How can a small protein hold on to a surface where lysines and polar groups sit among small hydrophobic side chains? The charges need partners, and the nonpolar patches need a close fit. Such a site, spread over helix, strand and loop, is offered here to a 79-residue minibinder by an SRPBCC domain-containing protein from a Pyrinomonadaceae bacterium.

Target: MSRTVNVPLANLYKAVANEKSRSSWLPEVGLVVRKATAHKSMRVTWKDGKTSLEINFLPKGDAKSQVVVQHSKLPDAKAAAKMKTFWGKALDQLRKSLGG

Starting binder: SNKLYVAFRESDYDRAEAWFRERGLEEKIQYVADPEISERVVKEFKEKGLLDLKEGEEYNVLEVKDEKVFREFLEFLRQ

This is the structural model for those sequences.
């Protein structure tokens, strides 16, 4: 699931990586960061303690950037479809929190 | 405020992970994604000569929850 936003890469990265900024579009707690490469990627254990997020950040110009969320280790296709819908809505809220 | 942080190059990630795994120390570390913290730690490490990053080079920042582990990991990174 991905979204392109009209903000610089550093702004998008902070909106995901800073807990206070993240809480406005992703209120879920108990996320554990297992790897973070600044402005490039995060690997996160989801709140269930079992499934994984791989979050990638891509520059699309000086005032534009992209976030890509891959939610892996989901138990079946039904869970994957549910989480795809969830991330679509969550990333739309992220885009709104950044002003578009 | 009393937390122990280490910044290191992305090129050291695999050997850092192996070092912690071989010693069973995974519960003693926490990756830091928050740029308000990670950028400060990188600047500090550069100023102390503990980290040599080229412009644009990728890095990781860890909180280390044990002082002995912190000192041993820093020594390991110099190898």
């Amino acid at each position: 699931m991905s979204r392109t936003v009209n903000v610089p890469l550093a702004n998008l990265y902070k909106a995901v990586a800073n807990e206070k900024s993240r809480s406005s579009w992703l209120p879920e707690v108990g996320l554990v960061v297992r790897k973070a490469t600044a402005h490039k990627s995060m690997r996160v254990t989801w709140k269930d303690g079992k499934t994984s997020l791989e979050i990638n950040f891509l520059p699309k110009g000086d005032a534009k950037s992209q976030v890509v969320v891959q939610h892996s280790k989901l138990p079946d296709a039904k869970a994957a479809a549910k989480m795809k819908t969830f991330w679509g809505k969550a990333l739309d809220q992220l885009r709104k929190s950044l002003g578009g | 405020s009393n937390k122990l942080y280490v910044a290191f190059r992305e090129s050291d990630y695999d050997r850092a992970e192996a070092w912690f795994r071989e010693r069973g120390l995974e519960e003693k570390i926490q990756y830091v994604a928050d740029p308000e913290i990670s950028e400060r730690v990188v600047k500090e490490f550069k100023e102390k000569g503990l980290l040599d990053l080229k412009e644009g080079e990728e890095y990781n920042v860890l909180e280390v929850k044990d002082e002995k582990v912190f000192r041993e990991f820093l020594e390991f990174l110099r190898q």

All structures are computed, and each mutation's effect is inferred from a model's assessment of the interface, not measured. Each step mutates the best binder so far, called the reference.

## Step 1: Two glutamates

Problem: Binder Glu36 and Glu58 form salt bridges with target Lys14 and Lys40, respectively, and Glu58 also lies against target Thr37. What does Glu36→Ala/Glu58→Val do?

Solution: The pair is expected to hurt, and no reliable pose emerges. Neither replacement can balance a lysine's charge, a likely cause, though their effects cannot be separated.

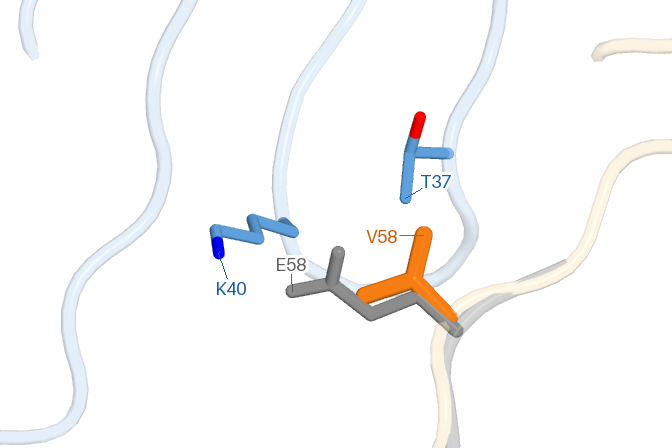
Glu58→Val overlaid on the earlier pose near target Thr37 and Lys40, with the old side chain gray, the new one orange and target residues blue. These views use one predicted model apiece and draw its polar contacts as dashes; the text goes by what most predictions agree on, which may be fewer bonds.

## Step 2: The central loop

Problem: Binder Val32 grazes target Ala36. Binder Ala33 nestles against target Ala17, Val33 and Met42, its backbone hydrogen-bonded to target Tyr13. How does Val32→Leu/Ala33→Asp fare?

Solution: It is a poorer predicted binder, with no dependable placement. Burying aspartate among nonpolar groups is probably costly, but leucine may contribute.

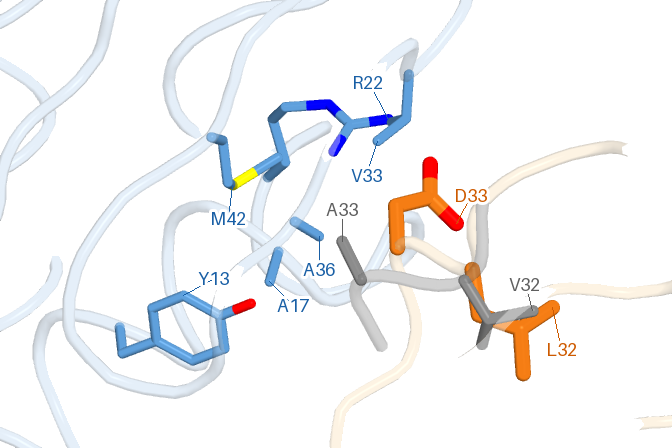
Val32→Leu/Ala33→Asp overlaid on the earlier pose, near target Tyr13, Ala17, Val33, Ala36 and Met42.

## Step 3: Tyrosine 31

Problem: Binder Tyr31, in the second strand, lies across target Val33, Arg34 and Lys35. What follows from Tyr31→Gln?

Solution: The mutation is predicted to impair binding, and the pose becomes uncertain. A flexible amide presumably cannot replace the broad ring against the target's strand.

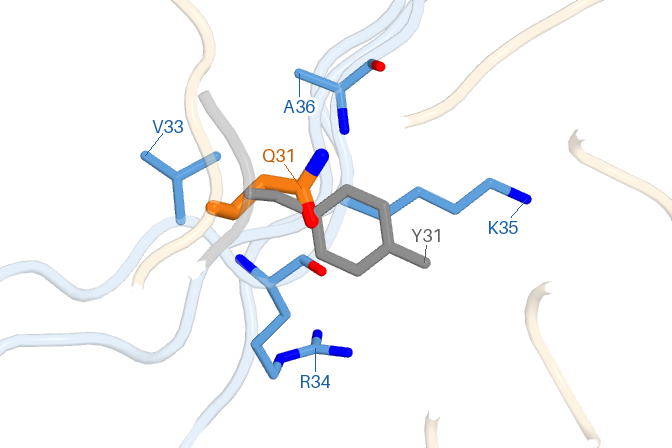
Tyr31→Gln beside target Val33, Arg34, Lys35 and Ala36.

## Step 4: The third strand

Problem: Binder Asn60 only brushes target Lys35, Ala36 and Thr37, while binder Val64 makes no lasting contact. What about Asn60→Ile/Val64→Ile?

Solution: This is predicted to be helpful and becomes the reference. Neither position gains contacts, but binder Tyr59 forms a backbone hydrogen bond with target Ala38 and binder Glu10 settles against target Thr37, while binder Ala33 leaves target Ala17. Isoleucine favors strands, so either mutation may steady the binder's sheet.

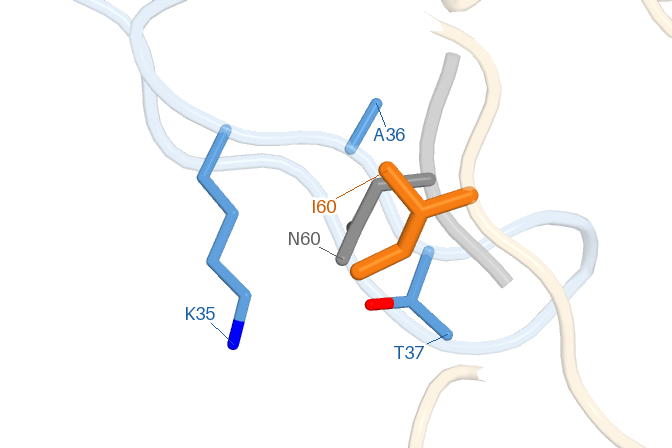
Asn60→Ile beside target Lys35, Ala36 and Thr37.

## Step 5: The second helix

Problem: Binder Pro35 rests on target Tyr13, Lys14 and Ala17, and binder Glu39 skims target His39. How does Pro35→Asn/Glu39→Ile compare?

Solution: Binding is predicted to be greatly impaired, with no convincing pose. Proline's rigid ring may both set the start of the helix and fit the target, although losing the glutamate could also matter.

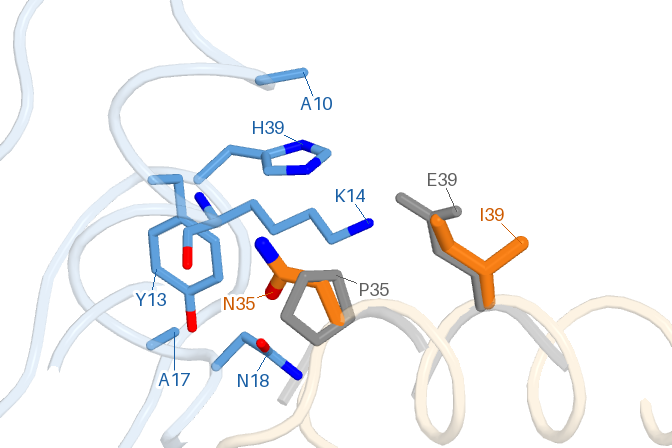
Pro35→Asn/Glu39→Ile overlaid on the earlier pose, near target Tyr13, Lys14, Ala17 and His39.

## Step 6: Methionine and glutamine

Problem: Binder Val32 lightly touches target Ala36, and binder Glu36 pairs with target Lys14. What comes of Val32→Met/Glu36→Gln?

Solution: The combination is expected to hurt badly, and the model cannot place it reliably. Glutamine keeps glutamate's shape without its charge, suggesting that the salt bridge matters, but methionine may share the blame.

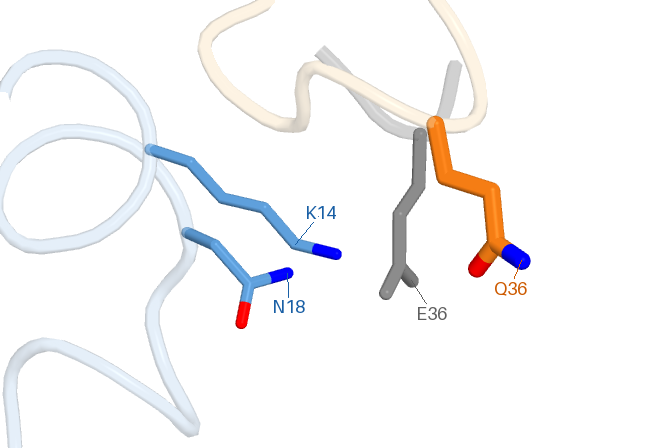
Glu36→Gln overlaid on the earlier pose, near target Lys14 and Asn18.

## Step 7: An isomer

Problem: Binder Ile60 sits at the fringe of target Lys35, Ala36 and Thr37. Does Ile60→Leu make a difference?

Solution: It gives a far poorer predicted binder. Leucine does pack against target Lys35, and binder Tyr31 gains a backbone hydrogen bond with target Val33. However, binder Gln30 loses its bond to that valine, binder Glu10 its packing on target Thr37, and binder Pro35 its packing on target Lys14. Moving the side chain's branch outward may disturb how the sheet sits.

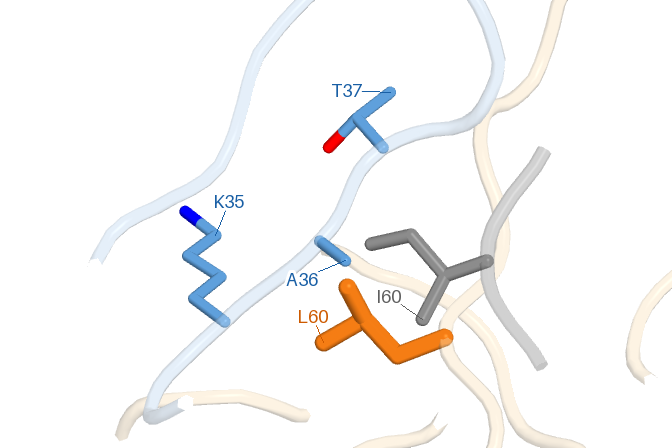
Ile60→Leu beside target Lys35, Ala36 and Thr37.

## Step 8: Aspartate 34

Problem: Binder Asp34 touches and hydrogen-bonds to target Asn18. What happens with Asp34→Asn?

Solution: The mutation is predicted to be harmless but no better, so the reference stands. Asparagine keeps both interactions, and binder Glu36 adds a hydrogen bond to target Asn18. This neutral partner apparently needs no charge opposite it.

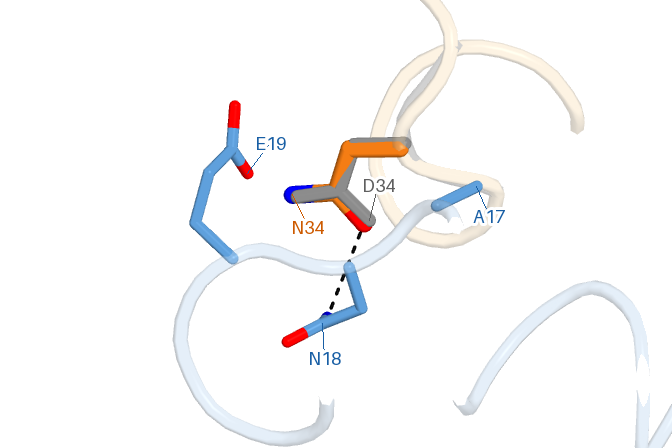
Asp34→Asn beside target Ala17, Asn18 and Glu19.

## Step 9: Either side of tyrosine 31

Problem: Binder Gln30 hydrogen-bonds to the backbone of target Val33, while binder Val32 just reaches target Ala36. How does Gln30→Tyr/Val32→Arg fare?

Solution: It is predicted to be very harmful, leaving no trustworthy pose. Either larger side chain could crowd the interface, and arginine adds positive charge near a lysine-rich surface.

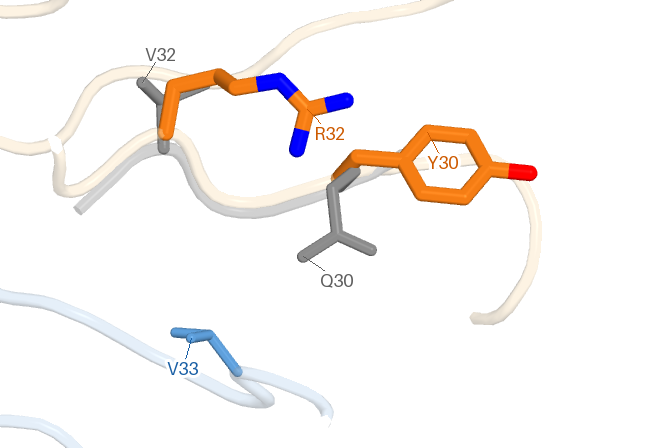
Gln30→Tyr/Val32→Arg near target Val33.

## Step 10: Tryptophan at 60

Problem: Binder Ile60 makes only glancing contact with target Lys35, Ala36 and Thr37. What would Ile60→Trp do?

Solution: The model expects it to hurt severely and finds no reliable pose. As with leucine, bulk farther from the backbone and the loss of β-branching may unsettle this strand.

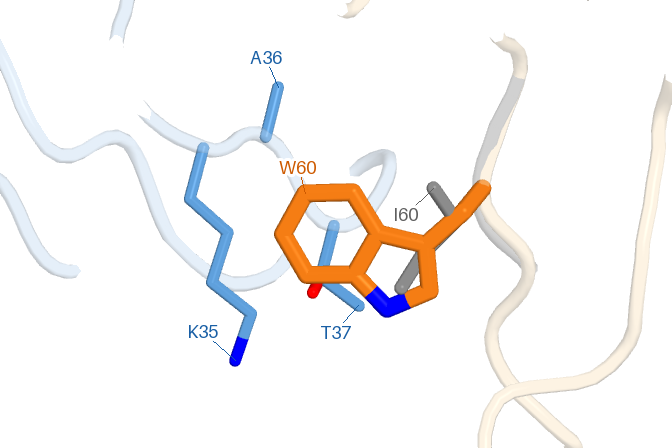
Ile60→Trp overlaid on the earlier pose, near target Lys35, Ala36 and Thr37.

## Step 11: Histidine at 36

Problem: Binder Glu36 leans on target Lys14 and forms a salt bridge with it. What is the effect of Glu36→His?

Solution: Predicted binding is impaired. Histidine finds no steady partner, the pose shifts, and binder Ala33 loses touch with target Val33. This lone mutation supports the inference from steps 1 and 6 that position 36 needs its negative charge.

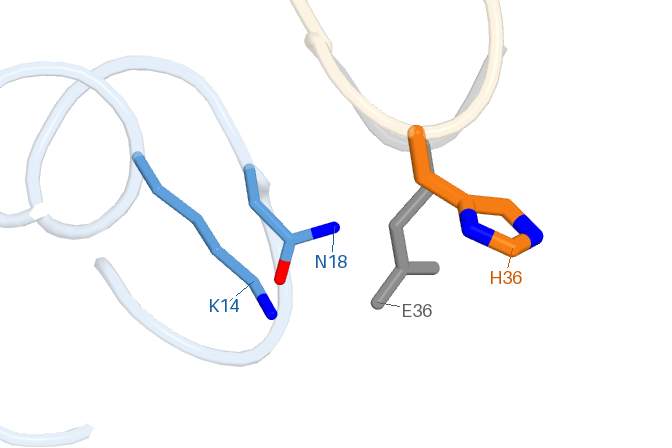
Glu36→His beside target Lys14 and Asn18.

## Step 12: Two strand positions

Problem: Binder Gln30 bonds to the backbone of target Val33, and binder Leu62 has no persistent target contact. What does Gln30→Asn/Leu62→Ile bring?

Solution: It is a better predicted binder and the new reference. Neither new residue holds the target steadily, so the glutamine's bond appears dispensable, while binder Ala33 regains target Ala17. Another isoleucine may firm up the sheet, but neither mutation is tested alone.

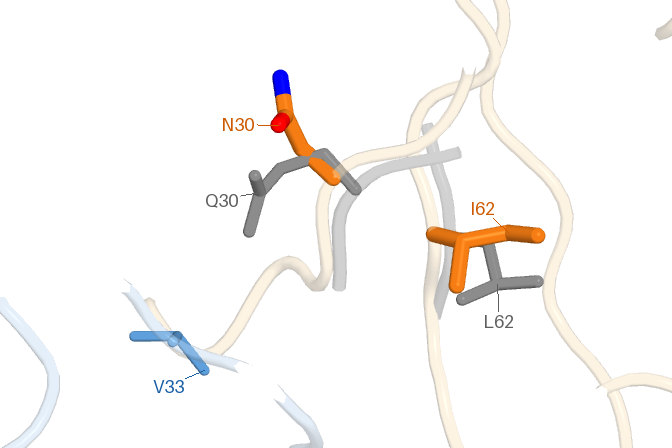
Gln30→Asn/Leu62→Ile near target Val33.

## Step 13: Phenylalanine 45

Problem: Binder Phe45, in the second helix, has no regular contact with the target. What results from Phe45→Met?

Solution: The mutation is predicted to improve binding and is carried forward. Methionine also stays clear of the target, so contacts do not explain the gain. Its flexibility might ease packing within the binder.

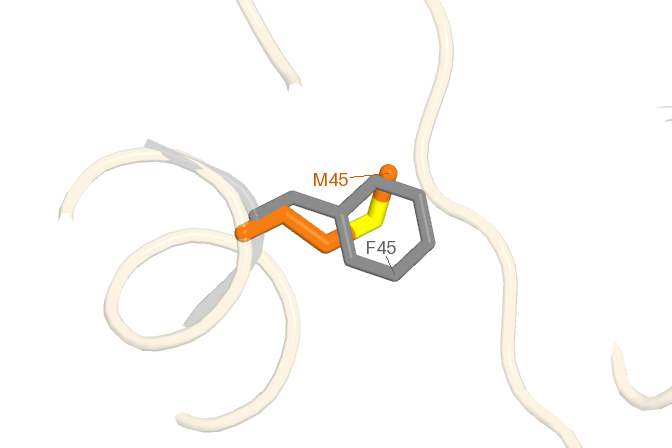
Phe45→Met, with no target residue close enough to draw.

## Step 14: Arginine at 33

Problem: Binder Ala33 fits against target Ala17 and Met42, with a backbone hydrogen bond to target Tyr13. How does Ala33→Arg compare?

Solution: It is expected to hurt. In a different pose, arginine bonds to the backbone of target His39 and Phe57 and lies against target Leu58, Pro59 and the like-charged Lys40. The original niche probably cannot hold so large and polar a group.

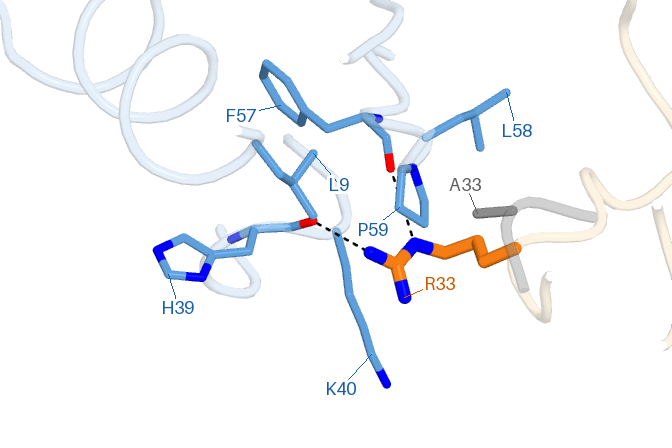
Ala33→Arg near target His39, Lys40, Phe57, Leu58 and Pro59, with the old binder overlaid on the new pose.

## Step 15: Lysine and phenylalanine

Problem: Binder Ala33 meets target Tyr13, Ala17 and Met42, and binder Ile60 borders target Lys35, Ala36 and Thr37. What about Ala33→Lys/Ile60→Phe?

Solution: This is a much poorer predicted binder, and it docks differently. Lysine contacts target Lys40 and Leu58 and hydrogen-bonds to target Asn56, while phenylalanine meets target Ser2, Leu58, Gln66 and Val68. Both positions have resisted bulk before, so either could displace the binder.

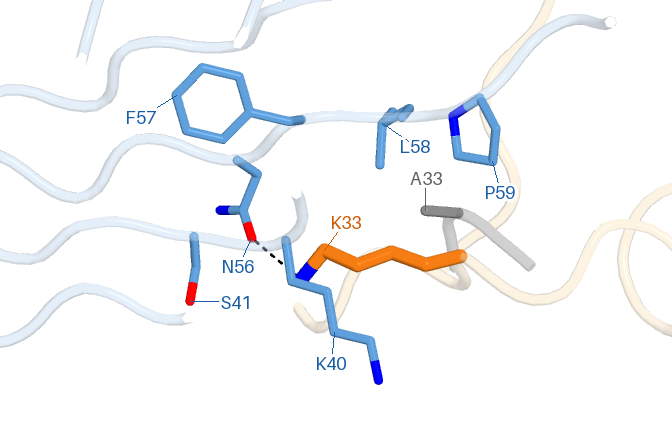
Ala33→Lys near target Lys40, Asn56 and Leu58, with the old binder overlaid on the new pose.

## Step 16: Two nonpolar replacements

Problem: Binder Tyr13 packs against target Lys35, while binder Ala33 touches target Ala17 and Met42 and bonds to target Tyr13. What follows from Tyr13→Phe/Ala33→Leu?

Solution: The pair is predicted to be strongly harmful. Phenylalanine keeps the lysine contact. Leucine reaches target Ala17 and Val33 but loses Met42 and the backbone bond. Binder Tyr31 and Glu10 gain some contacts, yet Glu10 loses its hydrogen bond to target Thr37, and binder Asp34 releases target Asn18. Even a nonpolar residue may be too large at 33, though the missing tyrosine hydroxyl could contribute.

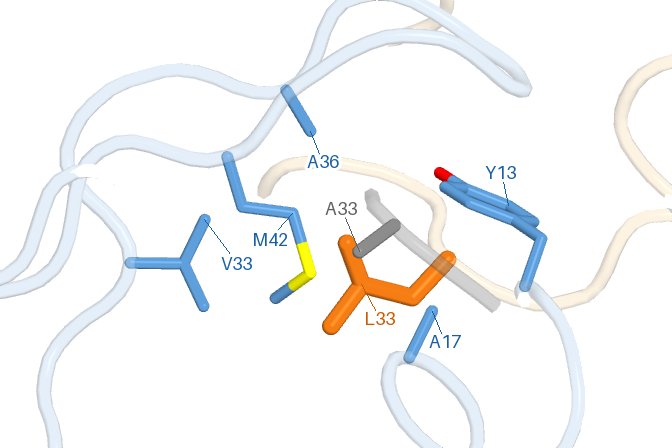
Ala33→Leu beside target Tyr13, Ala17, Val33, Ala36 and Met42.

## What this target wants

The best design comes from step 13 and carries Gln30→Asn/Phe45→Met/Asn60→Ile/Leu62→Ile/Val64→Ile. It is a far better predicted binder than the start, with a confidently modelled interface.

Final binder: SNKLYVAFRESDYDRAEAWFRERGLEEKINYVADPEISERVVKEMKEKGLLDLKEGEEYIVIEIKDEKVFREFLEFLRQ

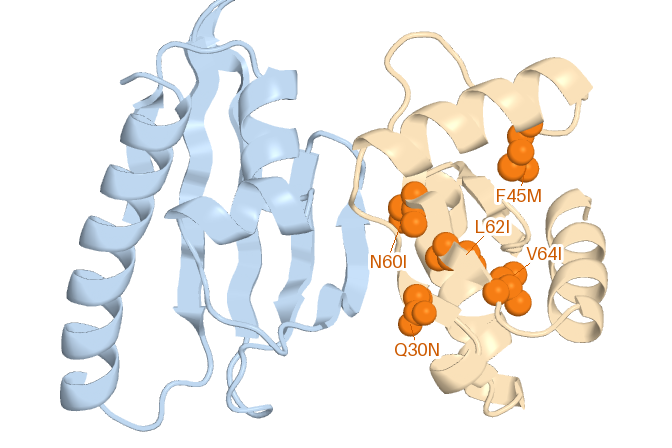
The final complex, with the target pale blue, the binder pale orange and side chains that differ from the start as orange spheres.

The predictions favor a small, snug center: binder Ala33 against target Ala17 and Met42, flanked by aromatic Tyr31 on the target's strand and Pro35 on its helix. Binder position 34 accepts aspartate or asparagine opposite target Asn18.

Around this center, the modelled interface pairs binder Glu10, Glu36 and Glu58 with target Lys35, Lys14 and Lys40, respectively, although only Glu36 is tested alone. Binder Tyr13 also covers target Lys35, binder Glu39 hydrogen-bonds to target His39, and binder Tyr59 makes a backbone bond with target Ala38.

The predictions discourage bulk or charge at binder position 33, loss of the ring at 31 or the acid at 36, and leucine or aromatics in place of Ile60. Enlarging Val32 also looks risky, though it is never tested alone. The favored mutations all end up with little or no target contact, suggesting that this site rewards keeping the contact residues and adjusting the fold that supports them.